Side-chain replacements in a minibinder against a bacterial GIY-YIG protein

The starting design is a 94-residue minibinder that lays a strand and a loop beside a strand of its target, a bacterial GIY-YIG domain-containing protein, and sets its second helix against the neighboring surface. All structures and binding effects described here come from computation, and none has been measured.

Target sequence: MYYVYIIYSQKLKSKYIGYSDNIKRRVVEHQNGKSRYTKKTDDWQLVYYEGFINKSDARIEEIFLKSGKGQERIKYLLKNYFI

Starting binder sequence: QNLLKNGRYREPVNRKGETPEEQLRRLKEGLEKSGNPQSDLDVALAQSVAANINRKYPNLSKKEKVELLRKIWEKVFGKDFPDSREEIKKYFNQ

The two are predicted to dock like this:
């Protein structure tokens, strides 16, 4: 399985869009400061994921979510994230 | 029919107003519908449930929160969460 995922930090009020074939390890790496863009805090939590059988489909989705139209979709996806 | 060609899960991990048990049952259903392996996601899903426990039960000790998460997980999945109590305790540090 290939995953496109979004993690969120309450401390930073910011999100990160990632891609991995080992989402379990990758999320732990983010929380342990092992990634350049996410090392500022340790409170990263998974808030969204999509699993793909095909690697290319996952990469296409990652590119989309990082685009301007993808950011609009993420606002919709996360609008019910908090209580 | 358990492996869908797309294998997608498209719902947010958290929803407003869910109890920790309701959240975990919904996430389990999402794994079943998408065909995503539980083992890929179990830590991240448990961490999300832990955050819900922190919000719902802020006055429980970490030890009590760990046992509540383990109880909910066993109730929903029918087996113990695979990580040790010490590893699970870290989920509540966030």
């Amino acid at each position: 399985m290939y995953y496109v995922y979004i993690i969120y930090s309450q401390k930073l009020k910011s999100k990160y869009i990632g891609y991995s074939d080992n989402i379990k390890r990758r999320v732990v790496e983010h929380q342990n400061g092992k990634s350049r863009y996410t090392k500022k805090t340790d409170d990263w939590q998974l808030v969204y994921y999509e699993g793909f059988i095909n690697k290319s489909d996952a990469r296409i989705e990652e590119i989309f979510l990082k685009s301007g139209k993808g950011q609009e979709r993420i606002k919709y996806l996360l609008k019910n994230y908090f209580i | 029919q358990n492996l869908l060609k797309n294998g997608r899960y498209r719902e947010p991990v958290n929803r407003k107003g869910e109890t920790p048990e309701e959240q975990l049952r919904r996430l389990k259903e999402g794994l079943e519908k998408s065909g995503n392996p539980q083992s890929d996601l179990d830590v991240a899903l448990a961490q999300s449930v832990a955050a819900n426990i922190n919000r719902k039960y802020p006055n429980l000790s970490k030890k009590e929160k760990v046992e509540l998460l383990r109880k909910i997980w066993e109730k929903v999945f029918g087996k113990d969460f695979p990580d040790s109590r010490e590893e699970i305790k870290k989920y509540f540090n966030q």

Binder Arg8 and Tyr9 rest on target Phe52 and Tyr49, and binder Val13 makes a backbone hydrogen bond with target Val47. From the binder's second helix, Leu41 settles among target Tyr3, Ile23 and Tyr49, while Asp42 forms a salt bridge with target Lys24. Every replacement below is in the binder, and each mutant is compared with the running best, initially this design.

What happens when two loop residues change together, Asn6 to Ser and Asn14 to Pro? Predicted affinity decreases. Asn6 only grazes target Gly51, Phe52 and Ile53, whereas Asn14 lies against target Tyr81. The mutant cannot be placed reliably. Proline may restrict the loop unfavorably, but its effect cannot be separated from the serine's.

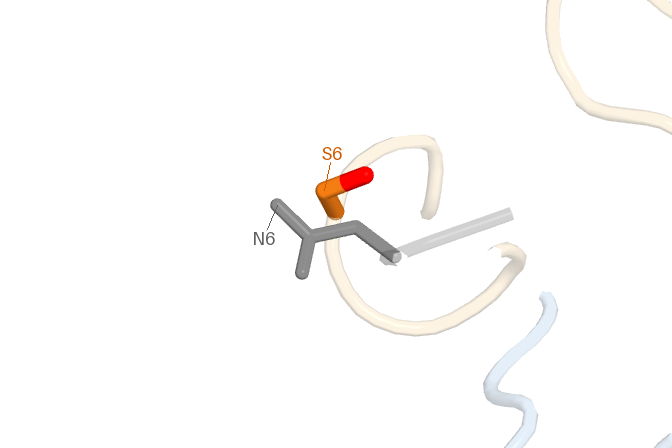
Asn6 to Ser is overlaid on the earlier pose, old side chain gray and new one orange, with no target residue (blue in other close-ups) near enough to draw. Only one of the repeated predictions is pictured each time, with dashes for its possible hydrogen bonds; only those that persist from model to model count as bonds in the text.

How does Asn36 to Thr, in the loop before the second helix, fare? It is predicted to be harmless, with no real gain, and is not kept. Asparagine brushes target Met1, Tyr3, Tyr49 and Gly51, while threonine sits more firmly on Met1 and Tyr3. Binder Glu11 gains a backbone hydrogen bond with target Tyr49, but binder Leu41 loses contact with target Tyr3, so the changes may offset each other.

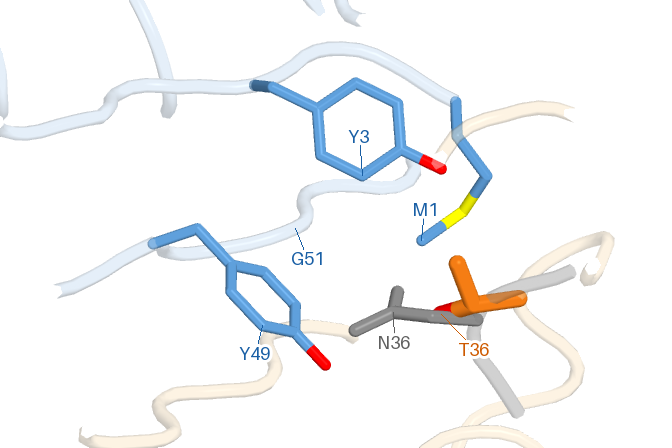
Asn36 to Thr is shown with target Met1, Tyr3, Tyr49 and Gly51.

What about Asn36 to Gly? The modelled interaction gets weaker, and no dependable pose emerges. Glycine offers no side chain to target Met1 and Tyr3, and its flexibility may make the loop costlier to hold in place.

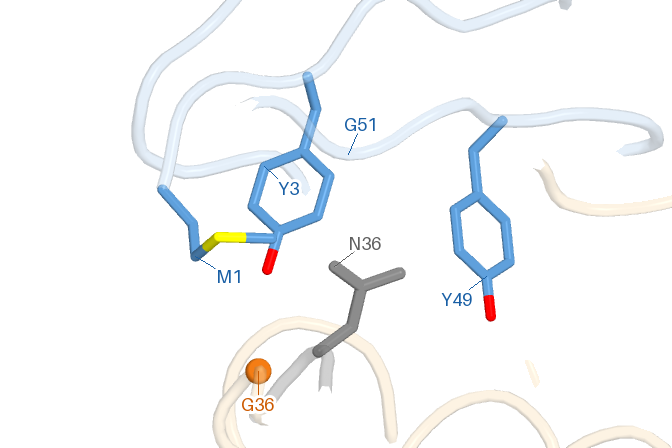
Asn36 to Gly appears beside target Met1, Tyr3, Tyr49 and Gly51.

What comes of pairing Lys5 to Asp, in a loop, with Ser48 to Met, in the second helix? This mutant underperforms in silico. Lys5 has only a glancing contact with target Ile53, but Ser48 hydrogen-bonds to the backbone of target Leu46. Methionine is bulkier and lacks the hydroxyl, which is a plausible cause, although the new pose is uncertain and the charge reversal could also matter.

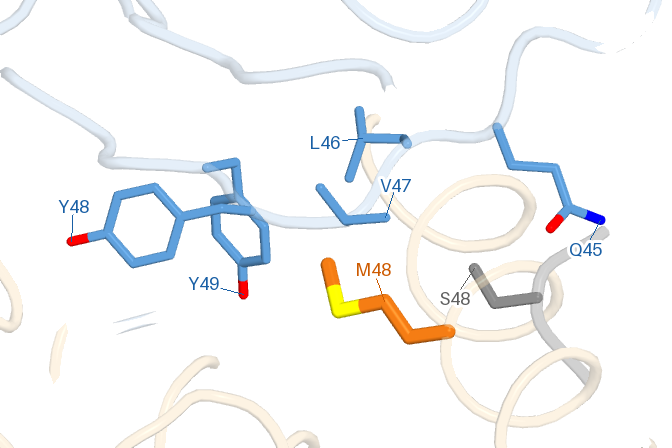
Ser48 to Met is shown with target Gln45, Leu46, Val47, Tyr48 and Tyr49.

Does Asn36 to Ala make a difference? Predicted affinity stays about level, and the running best stands. Alanine keeps light contact with target Met1 and Tyr3. Binder Pro37 comes off target Met1, while binder Ala44 meets target Val27. The asparagine's amide therefore seems dispensable.

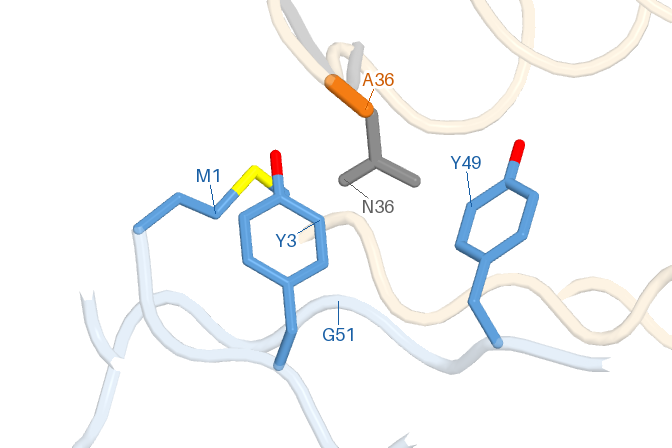
Asn36 to Ala is drawn with target Met1, Tyr3, Tyr49 and Gly51.

How does the second helix take Ala51 to Asn? The replacement is predicted to be harmful. Ala51 just reaches target Gln45, and the mutant has no trustworthy placement, so contacts do not explain the loss. Asparagine's poorer fit to helical structure might.

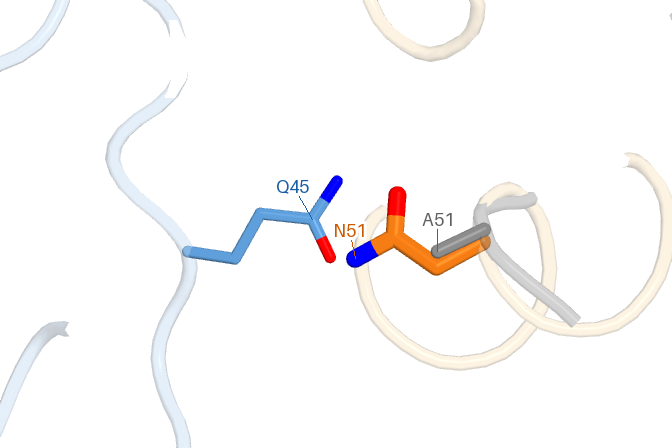
Ala51 to Asn is overlaid on the earlier pose near target Gln45.

And Ala51 to Leu? The modelled interaction is essentially unchanged, so alanine stays. A faint contact with target Gln45 gives way to a faint one with target Tyr81. Leucine and alanine both favor helices, which suggests that this position matters more for the binder's fold than for touching the target.

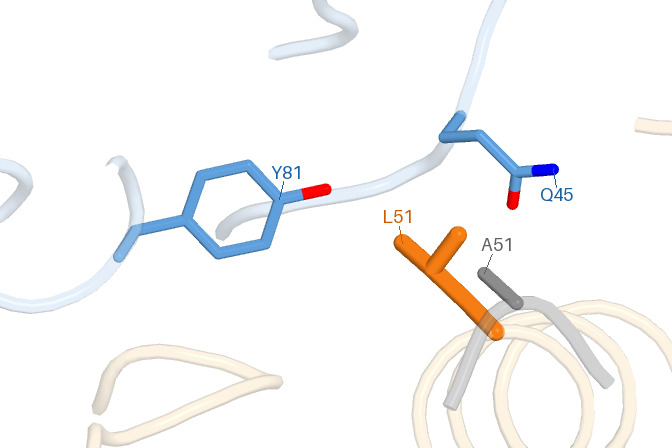
Ala51 to Leu appears with target Gln45 and Tyr81.

What do the loop replacements Lys16 to Phe and Asn36 to Leu do together? Predicted affinity decreases sharply. In the running best, Lys16 leans on target Ile83 and Asn36 lies near target Met1 and Tyr3. Both become hydrophobic, but without a credible pose or either replacement tested alone, the loss cannot be assigned.

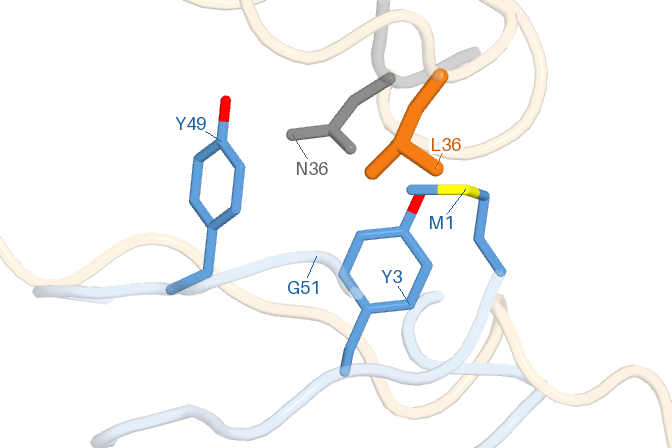
Asn36 to Leu is overlaid on the earlier pose beside target Met1, Tyr3, Tyr49 and Gly51.

What is the effect of Asn36 to Arg? The mutant underperforms in silico, and its position on the target is unresolved. A long, charged side chain may suit the largely nonpolar patch at target Met1 and Tyr3 less well than the small, neutral asparagine.

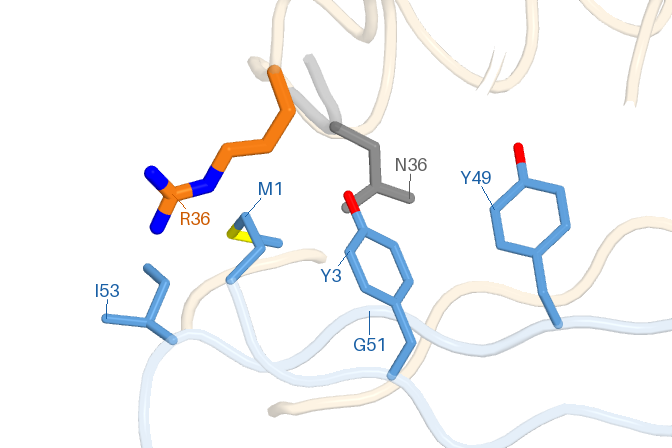
Asn36 to Arg is overlaid on the earlier pose with target Met1, Tyr3, Tyr49, Gly51 and Ile53.

What follows from Leu41 to Glu in the second helix? The modelled interaction gets much weaker, with no reliable pose. Leucine fills a hydrophobic site formed by target Tyr3, Ile23 and Tyr49. A carboxylate there would probably have to shed water without finding a compensating charge.

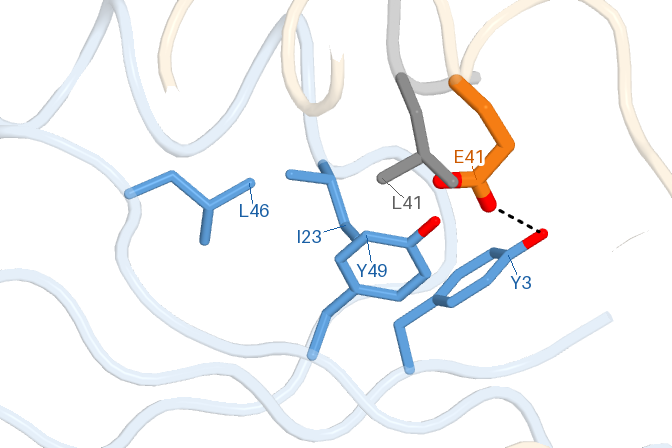
Leu41 to Glu is shown among target Tyr3, Ile23, Leu46 and Tyr49.

How do the loop replacements Asn14 to Val and Asn36 to Ile perform as a pair? Predicted affinity increases greatly, and this mutant becomes the running best. Val14 lies on target Val47, whereas the asparagine lay on Tyr81, and Ile36 fits against target Met1 and Tyr3. Binder Gly7, Tyr9 and Glu11 gain backbone hydrogen bonds with target Ile53, Gly51 and Tyr49, although binder Pro37 leaves target Met1 and binder Leu41 leaves target Tyr3. The two branched, nonpolar side chains may anchor their loops and help the strands pair, but neither can be credited alone.

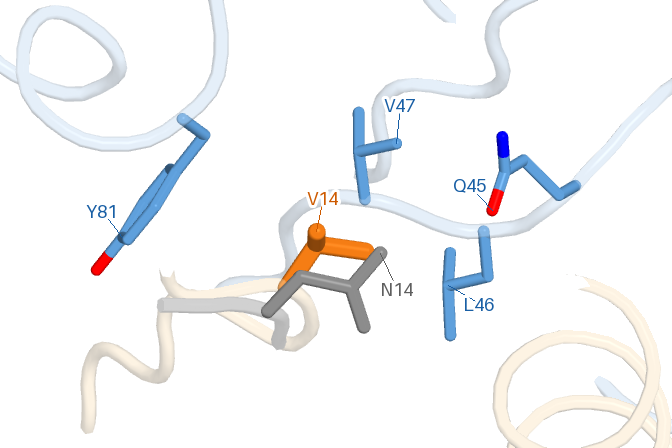
Asn14 to Val is shown with target Gln45, Leu46, Val47 and Tyr81.

With Val14 and Ile36 carried forward, what does Glu11 to Leu do in the binder's strand? It is predicted to be very harmful. Glu11 lies against target Tyr49 and pairs with its backbone, while the mutant finds no convincing placement. Leucine has the same backbone groups, so the cause presumably lies in the side chain.

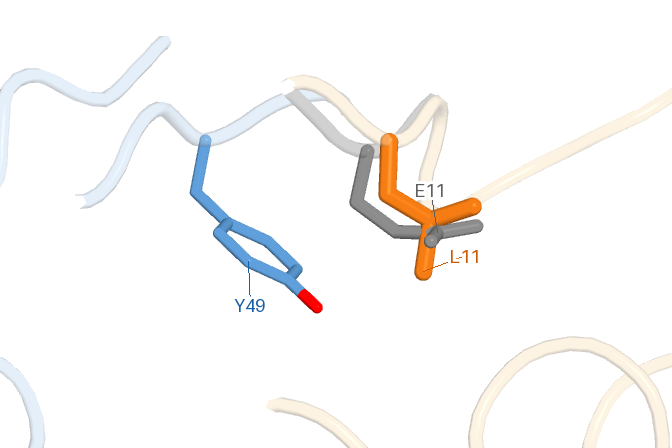
Glu11 to Leu appears next to target Tyr49.

Does the loop replacement Arg15 to Lys matter? It is predicted to be harmless but brings no advantage, and arginine stays. Both residues rest on target Tyr81, suggesting that either long, positive side chain can serve against this ring.

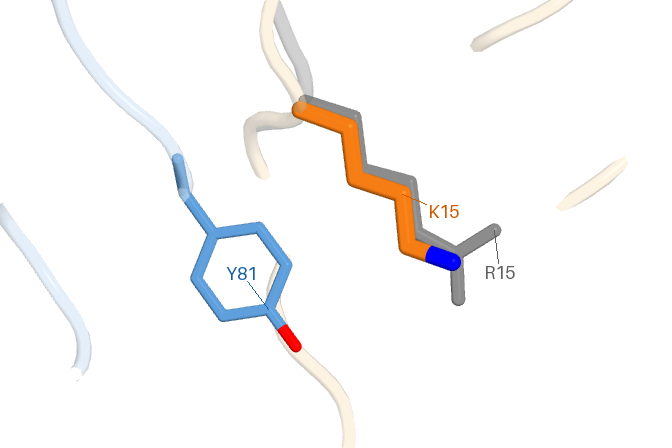
Arg15 to Lys appears next to target Tyr81.

What if the strand carries both Arg8 to Lys and Glu11 to Leu? The mutant underperforms by a wide margin in silico. Lys8 still contacts target Phe52 but lacks the salt bridges that Arg8 makes with target Glu50 and Glu61 in the running best. Leu11 here retains the contacts with target Tyr49, and binder Pro12 reaches target Tyr48. Since Leu11 alone is already very costly, the price of the lost salt bridges is unknown.

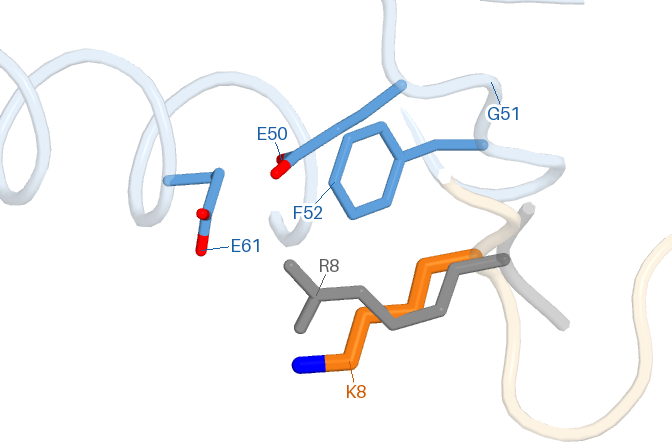
Arg8 to Lys is drawn with target Glu50, Gly51, Phe52 and Glu61.

How does Ala44 to Pro, early in the second helix, turn out? The modelled interaction gets stronger, and Pro44 joins the running best. Alanine touches target Val27 and Leu46, and the proline ring keeps both while also reaching target Lys24. The backbone of binder Ser39 gains a hydrogen bond to that lysine. Proline often disrupts helices, but near the start of this one it may be accommodated while adding nonpolar contact.

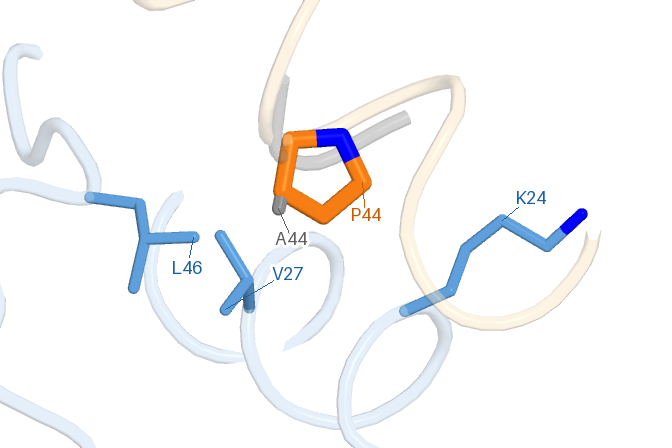
Ala44 to Pro is shown with target Lys24, Val27 and Leu46.

On that background, what does Glu11 to Met do? Predicted affinity hardly moves, so glutamate stays. Methionine preserves both the backbone bond and the packing with target Tyr49. The negative charge thus seems unnecessary, and leucine's trouble may be its branched shape, though it was tested before Pro44 was present.

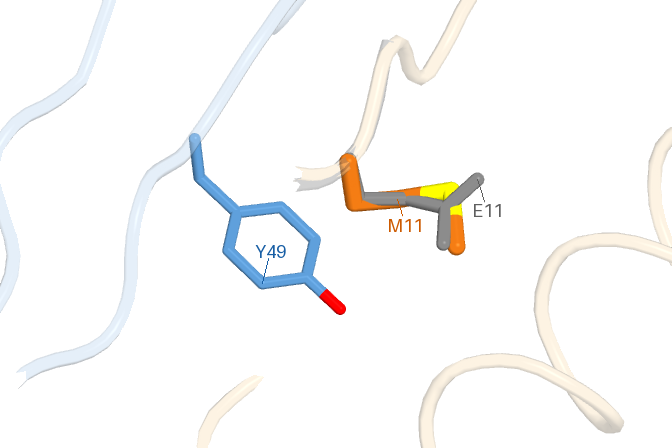
Glu11 to Met is drawn beside target Tyr49.

What happens with Glu11 to Arg plus Leu31 to Tyr, in the first helix? Predicted affinity decreases steeply, and neither is kept. Arg11 maintains the contacts with target Tyr49. Leu31 skims that same residue, whereas Tyr31 makes no consistent target contact, and binder Ser48 loses its hydrogen bond to target Leu46. The larger ring may shift the binder's helices, or the charge reversal may be responsible.

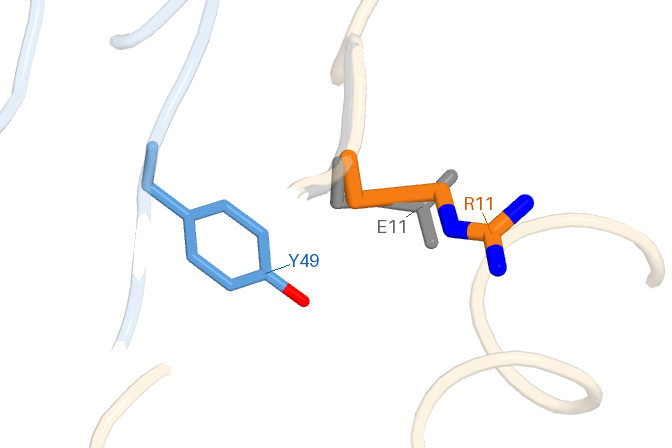
Glu11 to Arg is shown beside target Tyr49.

How does the second helix respond to Leu41 to Gln together with Ala51 to Ile? The pair is predicted to be very harmful, and the pose becomes uncertain. In the running best, Leu41 nestles against target Ile23 and Tyr49, while Ala51 scarcely meets target Gln45. Given the result with glutamate, a polar residue at position 41 is the likelier cause, but Ile51 may contribute.

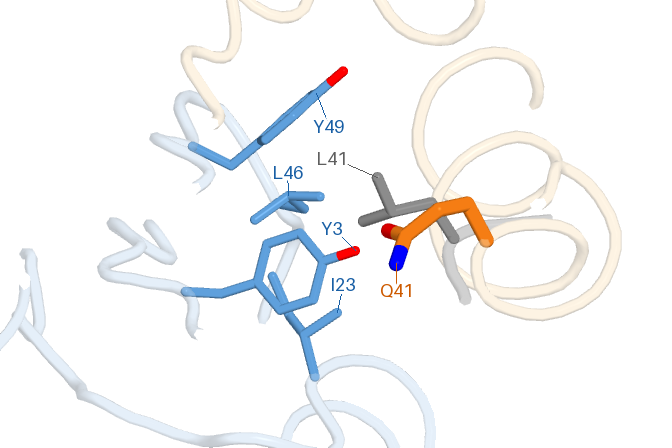
Leu41 to Gln is overlaid on the earlier pose among target Tyr3, Ile23, Leu46 and Tyr49.

The best design overall carries Asn14 to Val, Asn36 to Ile and Ala44 to Pro. It far outperforms the starting design in silico, and its interface is predicted with confidence.

Final binder sequence: QNLLKNGRYREPVVRKGETPEEQLRRLKEGLEKSGIPQSDLDVPLAQSVAANINRKYPNLSKKEKVELLRKIWEKVFGKDFPDSREEIKKYFNQ

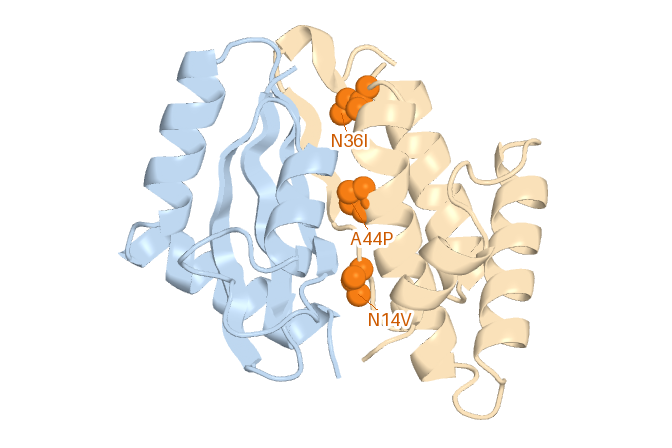
The final complex shows the target in pale blue and the binder in pale orange, with side chains that differ from the start as orange spheres.

What, then, does this target want from a binder? The predictions favor an extended segment whose backbone, at binder positions 7, 9, 11 and 13, pairs with target Ile53, Gly51, Tyr49 and Val47. In the best model, binder Arg8 and Arg10 meet target Glu50, with Arg8 also reaching Glu61, and binder Tyr9 and Val13 cover target Tyr49. A long, unbranched glutamate or methionine suits binder position 11, and arginine or lysine suits position 15. The nonpolar Val14 and Ile36 are favored as a pair, the first against target Val47 and Phe82 and the second against target Met1 and Tyr3.

In the binder's second helix, the predictions favor hydrophobic Leu41 and compact Pro44. Around them, binder Asp40, Asp42, Gln47 and Ser48 make polar links to target Tyr3, Lys24, Gln31 and the Leu46 backbone, respectively. The predictions argue against a charged or probably any polar residue at binder position 41, leucine at 11, glycine or arginine at 36, and asparagine at 51. Pro14, Phe16, Tyr31, Leu36 and Met48 in the binder also call for caution, although each appears only alongside another replacement.